# Mutating a nanobody against a bacterial DUF1285 protein

The target was a bacterial protein containing a DUF1285 domain. Its binding site combined a helix, several strands and their neighboring loops, with hydrophobic side chains lying beside acidic ones. The binder was a 125-residue nanobody.

Target sequence: MARAGFTAISSGKIRFGKDGRWYSDDEPIPNRAICRLFSRALKVQPNGRGRLELGEDKADVTIEDTPWVVVAVEGDPARGFTVVLNDETREPLDPASLRVGAENVLYCRVKGGHEARFLRPAYYDLLRHAEPDEGGRVVLPVGGRRVPLGERPA

Starting nanobody: QVQLVESGGGLVQPGGSLRLSCAASGFFLITYTMNWVRQPPGKGLEWVSDIGPVEGTTTYADSVEGRFTIIRDNDKKMVYLQMTSLKTEDTAVYYCARGSMDGDGVGTIEGLDYEGQGTQVTVSS

This is the structural model for those sequences.
């Protein structure tokens, strides 16, 4: 129902983008504290869809790629690495969980088994410790392993 | 399914008080600026007040500043307008409206996305 100067009420779609931003009705949510709250409250259902419940506010969440993203990496190969997530939580990086996906995107597992996409700054945080491998590829020497990090960016 | 439902209007004498309520559903209230807008009899829409996301900054039209207070309760999905020292000029249909998520355009009715049926406030002797 619409009145002079107003738009009719529509559904409030919530999406978590692969860029690490939250969207409401396809607009980026600019408030960082709200985005942190949403990512800390996010529940991932078995079918891969997200759910948010905050007080009486409840919505399904569309997850574009992964339910969290890695925004930074701290540490070094000798001490081990820590990933910093978009909700500002920190976890030890499990190097065995590292995986290179399509378009040279790096992933790891966080929050007890969910994949997290590395944003570019976080990828470069790891590349600082990488060694060349065959064919323009790079590897991360960590924990006595040589973990693939994909193709060296141009 | 996304709605704003206003209530709490009525007939009051000048100098009286009234509290309007807006029940929001179908979206996350905490992320948006919320507004009260009014339409006096035979006139166009007039912005009254807004409150920014979370427990954000409140702003008021000059005609109501000091007399009206906008309040949000994000957990209960409610917005209120506490009105005191009411005047005959405050007679209008009052609407709750959803604004932007970043507070741009504060003090305007342009770009408001959602509205309800409104609630009538009548101030007369």

Nothing was measured: the structures were predicted, and every binding outcome was inferred from them. Residues were numbered sequentially along each chain, without an antibody numbering scheme.

Initially, binder Phe28 lay among target Ile14, Phe38, Leu52, Leu54 and the strand from Asp57 to Ala59. Target Asp57 also formed a hydrogen bond with the backbone of binder Leu29 and a salt bridge with binder Lys77. Each design was made from, and compared with, the best nanobody so far, called the parent.

## L29F

The mutation L29F lowered predicted affinity, and the parent was kept. Binder Leu29 had bonded to target Asp57 through its backbone, which phenylalanine could in principle also do. The larger ring may have disturbed the binder's loop, but the complex could not be modelled reliably enough to tell.

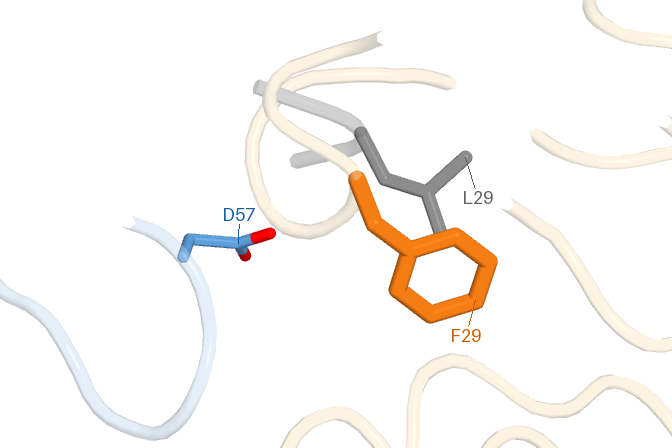
L29F beside target Asp57, with the old side chain in gray, the new one in orange and the target in blue. Only one of the repeated predictions is pictured each time, with dashes for its possible hydrogen bonds; a bond that most other predictions lack is treated as absent in the text.

## T31L

With T31L, predicted affinity was higher, and this design became the parent. Binder Thr31 had rested against target Ile34 and Phe38, whereas leucine met target Ile29 and Ile34, and binder Ile30 also reached Ile34. A longer, nonpolar side chain probably suited these isoleucines better. The gain came although binder Phe28 lost contact with target Leu54 and Lys58, and binder Leu29 lost its backbone hydrogen bond.

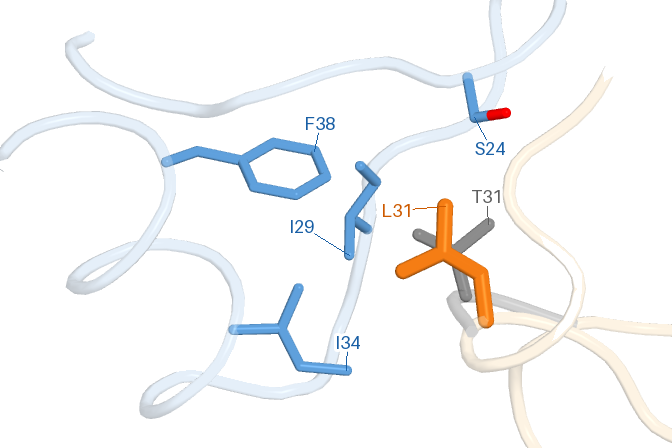
T31L with target Ser24, Ile29, Ile34 and Phe38.

## L31I

L31I left predicted affinity about the same, so leucine stayed. Isoleucine kept the contacts with target Ile29 and Ile34 and added Phe38. Elsewhere, binder Leu29 and Asp75 regained backbone hydrogen bonds, while binder Ile30 left target Ile34. Either isomer seemed able to cover this hydrophobic patch.

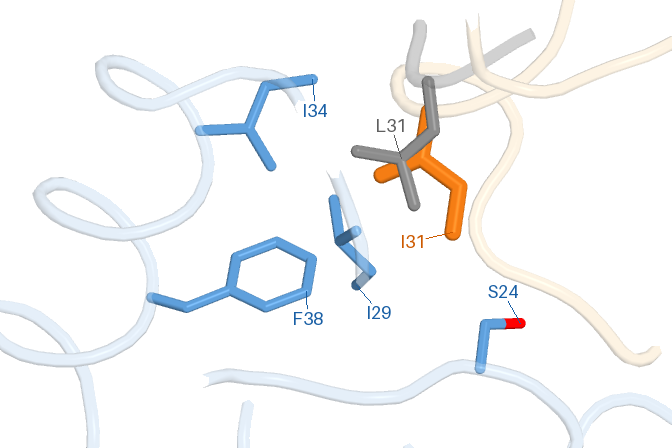
L31I with target Ser24, Ile29, Ile34 and Phe38.

## F28L, R98S and M101L

Combining F28L, R98S and M101L gave lower predicted affinity, and none was retained. In a shifted pose, binder Leu28 kept most of the ring's partners but missed target Leu52. Binder Ser98 touched target Ile9, giving up arginine's salt bridge to Asp25. Binder Leu101 only grazed target Ser24, Glu27 and Pro30, where methionine had lain closely, and no longer reached Ile29. Any of these losses could have contributed.

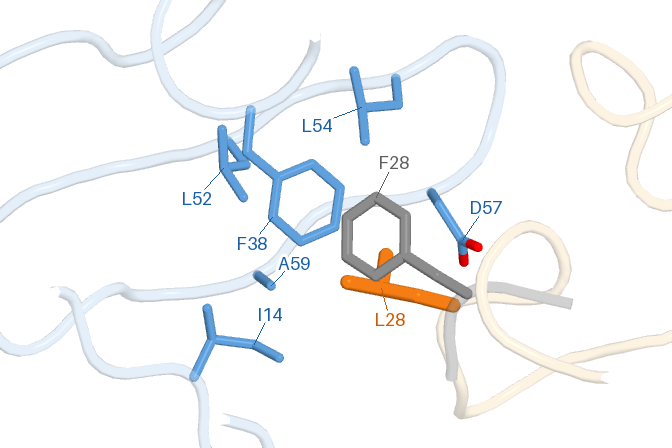
F28L among target Ile14, Phe38, Leu52, Leu54, Asp57 and Ala59.

## L31Q

Predicted affinity was lower with L31Q, and leucine was kept. Binder Gln31 hydrogen-bonded to target Ser24 and touched Phe38, but left Ile29 and Ile34. The salt bridge from binder Arg98 to target Asp25 also disappeared. An amide must shed water to enter an interface, and its new bond apparently did not repay the lost hydrophobic contact.

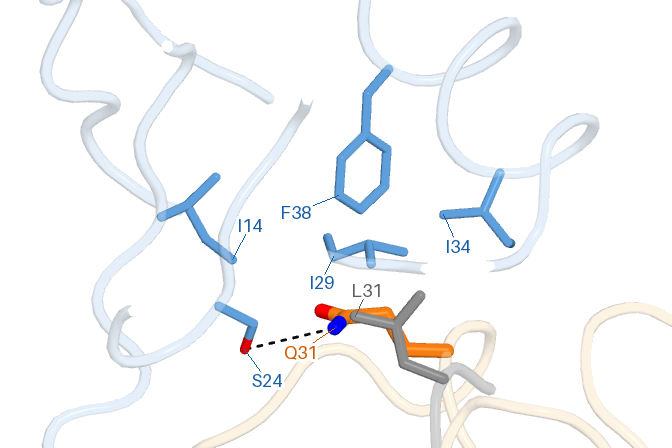
L31Q with target Ile14, Ser24, Ile29, Ile34 and Phe38.

## F27Y, V54G and E110D

The design carrying F27Y, V54G and E110D had higher predicted affinity and became the parent. Binder residue 27 brushed target Asp57 before and after, and as tyrosine also skimmed Ser10 to Gly12. Binder residue 54 remained marginally in touch with target Ile34, and residue 110 had no lasting partner in either form.

The pose shifted, bringing binder Phe28 back to target Leu54 and binder Asp75 against target Gly55. The binder recovered its Leu29 hydrogen bond and lost its Arg98 salt bridge. This reseating may have supplied the gain, but no single mutation could be credited.

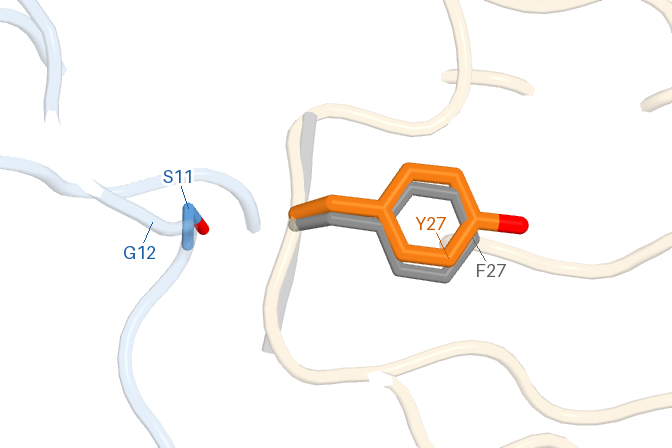
F27Y near target Ser11 and Gly12, with the old binder laid onto the new pose.

## L31I with Tyr27, Gly54 and Asp110

In the new parent, L31I made little difference to predicted affinity and was not adopted. Binder Leu31 now contacted target Ile29, Ile34 and Phe38. Isoleucine lost Ile34 as the pose moved, while binder Ile30 reached target Phe38 and binder Tyr95 reached target Arg3. These exchanges appeared to balance.

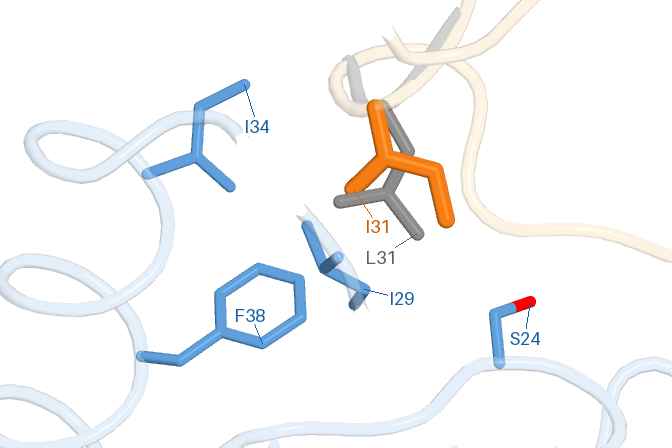
L31I with target Ser24, Ile29, Ile34 and Phe38, the old binder superimposed on the new pose.

## V106R

V106R raised predicted affinity and was carried forward. Neither valine nor arginine made a persistent contact with the target, so the contacts did not explain the improvement.

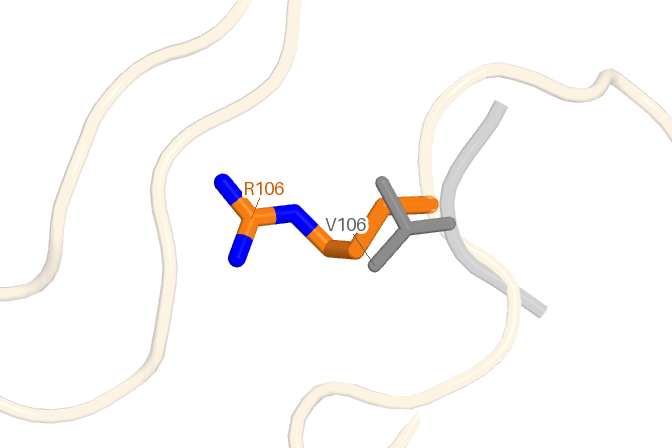
V106R, with no target residue near enough to be drawn.

## L29A

Predicted affinity was far lower after L29A, and the parent stood. The backbone hydrogen bond to target Asp57 gave way to a glancing contact, the pose shifted, and binder Phe28 lost target Ser11. New contacts, including a hydrogen bond from binder Tyr32 to target Ser24, did not compensate.

Because T31L had improved the design while losing the same backbone bond, that loss alone was an unlikely cause. With both alanine and phenylalanine faring worse, leucine's size and shape plausibly supported the binder's loop.

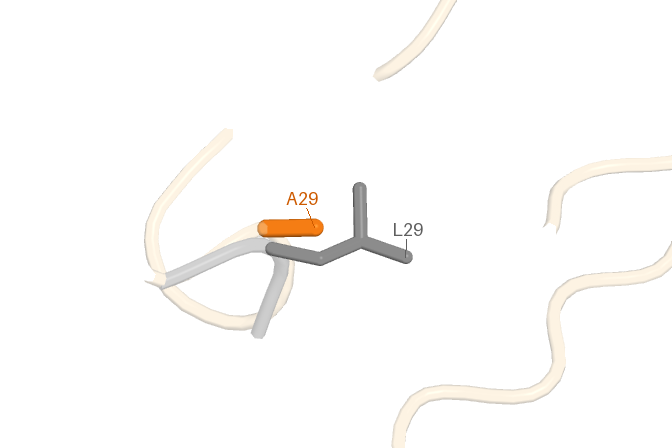
L29A, with the old binder laid onto the new pose and no target residue close enough to draw.

## Y27Q, F28Y and D102V

Together, Y27Q, F28Y and D102V gave much lower predicted affinity and were discarded. In the parent, Tyr27 had only skimmed the target, Phe28 had filled the hydrophobic cluster around target Phe38, and Asp102 had leaned on target Pro30. No dependable binding arrangement emerged for the mutant. A hydroxyl in that cluster was a possible cause, but its effect was not isolated.

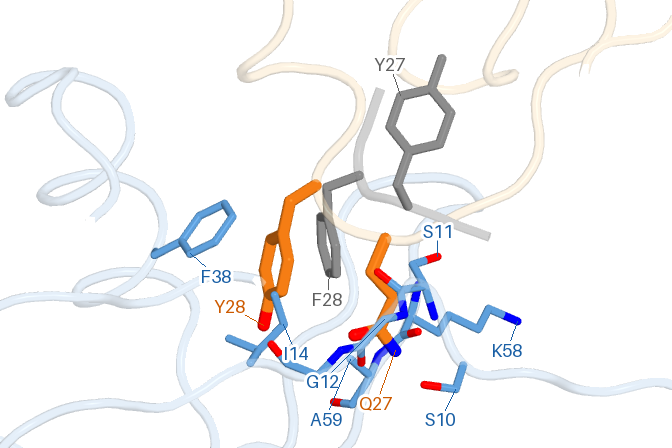
F28Y and Y27Q laid onto the earlier pose, near target Ser10 to Ile14, Phe38, Lys58 and Ala59.

## F28Y, L31V and Y32H

The combination of F28Y, L31V and Y32H lowered predicted affinity sharply, leaving the parent in place. In an altered pose, binder Tyr28 hydrogen-bonded to the backbone of target Asp57 but lost Ser11 and Ile14. The shorter binder Val31 missed target Ile34, and His32 lacked tyrosine's faint contact with target Ser24. F28Y had now appeared in two large declines, although its companions could have contributed to both.

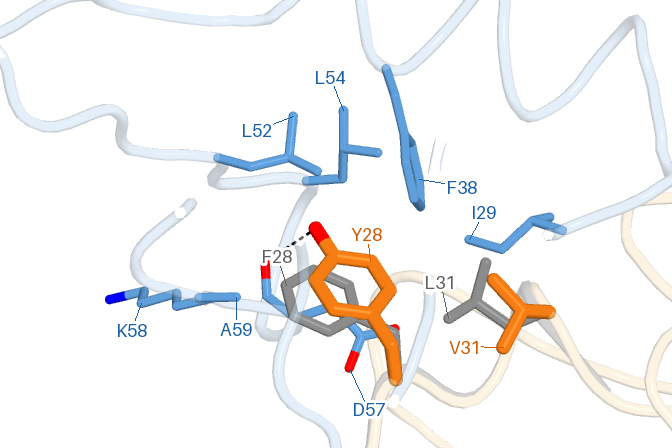
F28Y and L31V with target Ile29, Phe38, Leu52, Leu54 and Asp57 to Ala59, the old binder laid onto the new pose.

## F28M, L31R and G54Y

For F28M, L31R and G54Y, predicted affinity was far lower, and the design was dropped. Its placement on the target was too uncertain to assign contacts. Flexible methionine had replaced a well-seated ring, arginine put a charge where leucine had met target Ile29, Ile34 and Phe38, and tyrosine added bulk where glycine had grazed Ile34. Each was a plausible liability.

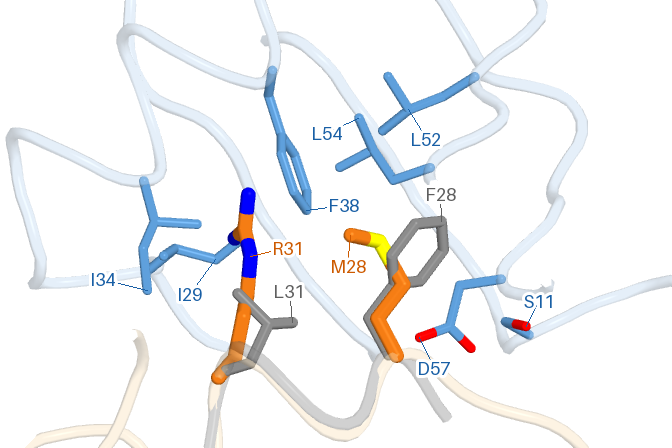
F28M and L31R laid onto the earlier pose, with target Ser11, Ile29, Ile34, Phe38, Leu52, Leu54 and Asp57.

## G26K, Y27F and F28S

Much lower predicted affinity followed G26K, Y27F and F28S, so the parent was retained. Binder residues 26 and 27 stayed at the fringe of the interface. Binder Ser28 hydrogen-bonded to target Asp57 but had none of the ring's hydrophobic contacts, which seemed the likeliest cost. As the pose moved, binder Leu29 also lost its backbone bond and binder Met101 left target Ile29.

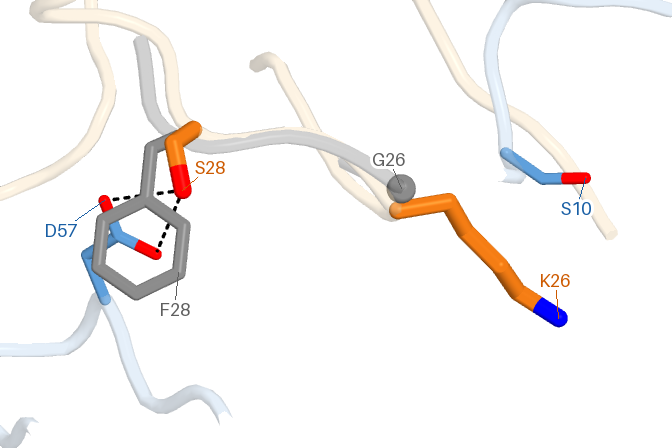
F28S and G26K near target Ser10 and Asp57, with the old binder laid onto the new pose.

## Y27F

On its own, Y27F left predicted affinity essentially unchanged, and tyrosine stayed. Both rings only brushed target Ser11 and Asp57, so the hydroxyl appeared dispensable. This suggested that the preceding decline came from F28S or G26K, and that the earlier gain involving F27Y owed more to V54G or E110D.

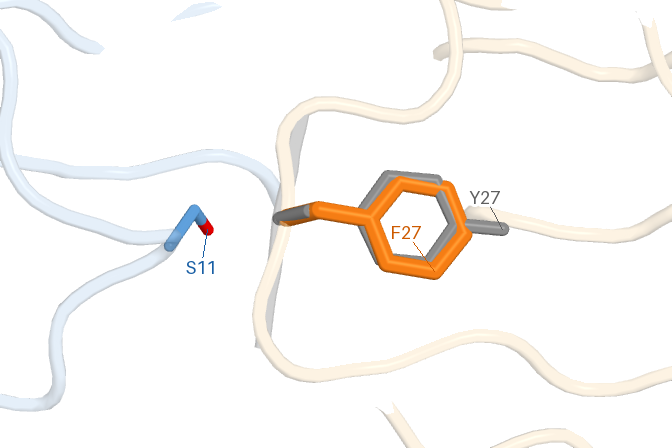
Y27F beside target Ser11.

## F28R

F28R made predicted affinity far lower and was not kept. Binder Arg28 formed a salt bridge with target Asp57 and hydrogen bonds to the backbones of Gly12 and Lys58. It still touched target Ile14 and Ala59 but abandoned Phe38, Leu52 and Leu54. In the shifted pose, binder Leu29 and Lys77 both lost their bonds to Asp57. The new polar bonds apparently could not make up for an uncovered hydrophobic cluster and the displacement of existing partners.

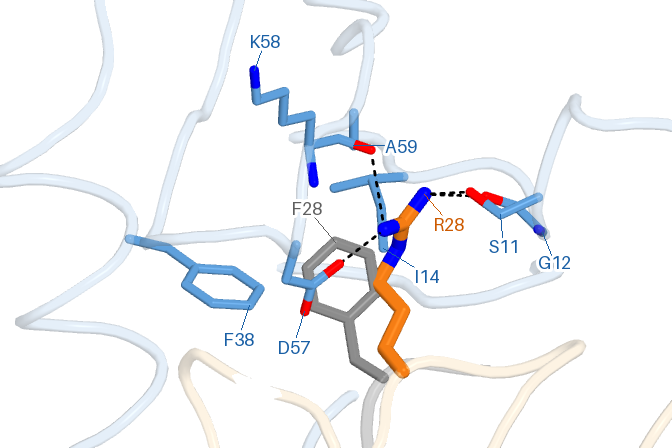
F28R with target Ser11, Gly12, Ile14, Phe38 and Asp57 to Ala59.

## The final design: F27Y, T31L, V54G, V106R and E110D

The best design was the parent established by V106R. Its predicted affinity was far higher than that of the starting nanobody, and its interface was modelled with confidence.

Final nanobody: QVQLVESGGGLVQPGGSLRLSCAASGYFLILYTMNWVRQPPGKGLEWVSDIGPGEGTTTYADSVEGRFTIIRDNDKKMVYLQMTSLKTEDTAVYYCARGSMDGDGRGTIDGLDYEGQGTQVTVSS

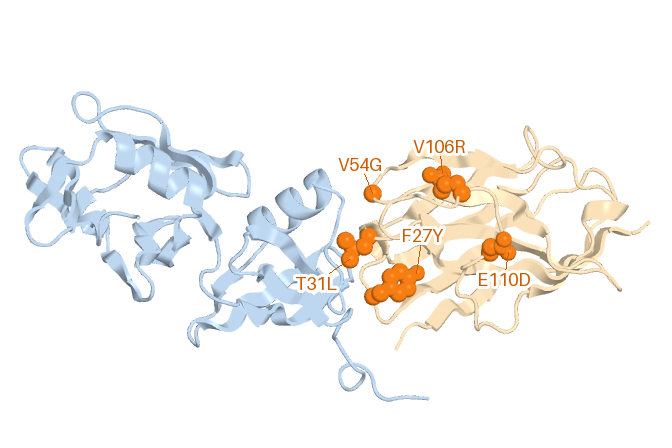
The final complex, with the target in pale blue, the binder in pale orange and the side chains that differ from the start as orange spheres.

The predictions favored a hydrophobic center built on binder positions 28, 29 and 31. Phenylalanine at 28 covered target Ile14, Phe38, Leu52, Leu54 and Ala59, and every design replacing it fared worse, although only arginine was tested alone. Leucine at 29 was preferred to alanine or phenylalanine. At 31, leucine or isoleucine suited the patch formed by target Ile29, Ile34 and Phe38.

Around this center, the favored model placed binder Ile30 against target Ile34, binder Met101 across target Glu27, Ile29 and Pro30, and binder Asp102 against Pro30. The binder's Leu29 backbone and positively charged Lys77 engaged target Asp57, while binder Asp75 paired backbones with target Glu56. Position 27 accepted either phenylalanine or tyrosine, and Gly54, Arg106 and Asp110 accompanied gains with little or no target contact. The changes to avoid, by these predictions, were resizing binder Leu29 and trading hydrophobic contact at 28 or 31 for polar or charged side chains, even ones that made new hydrogen bonds.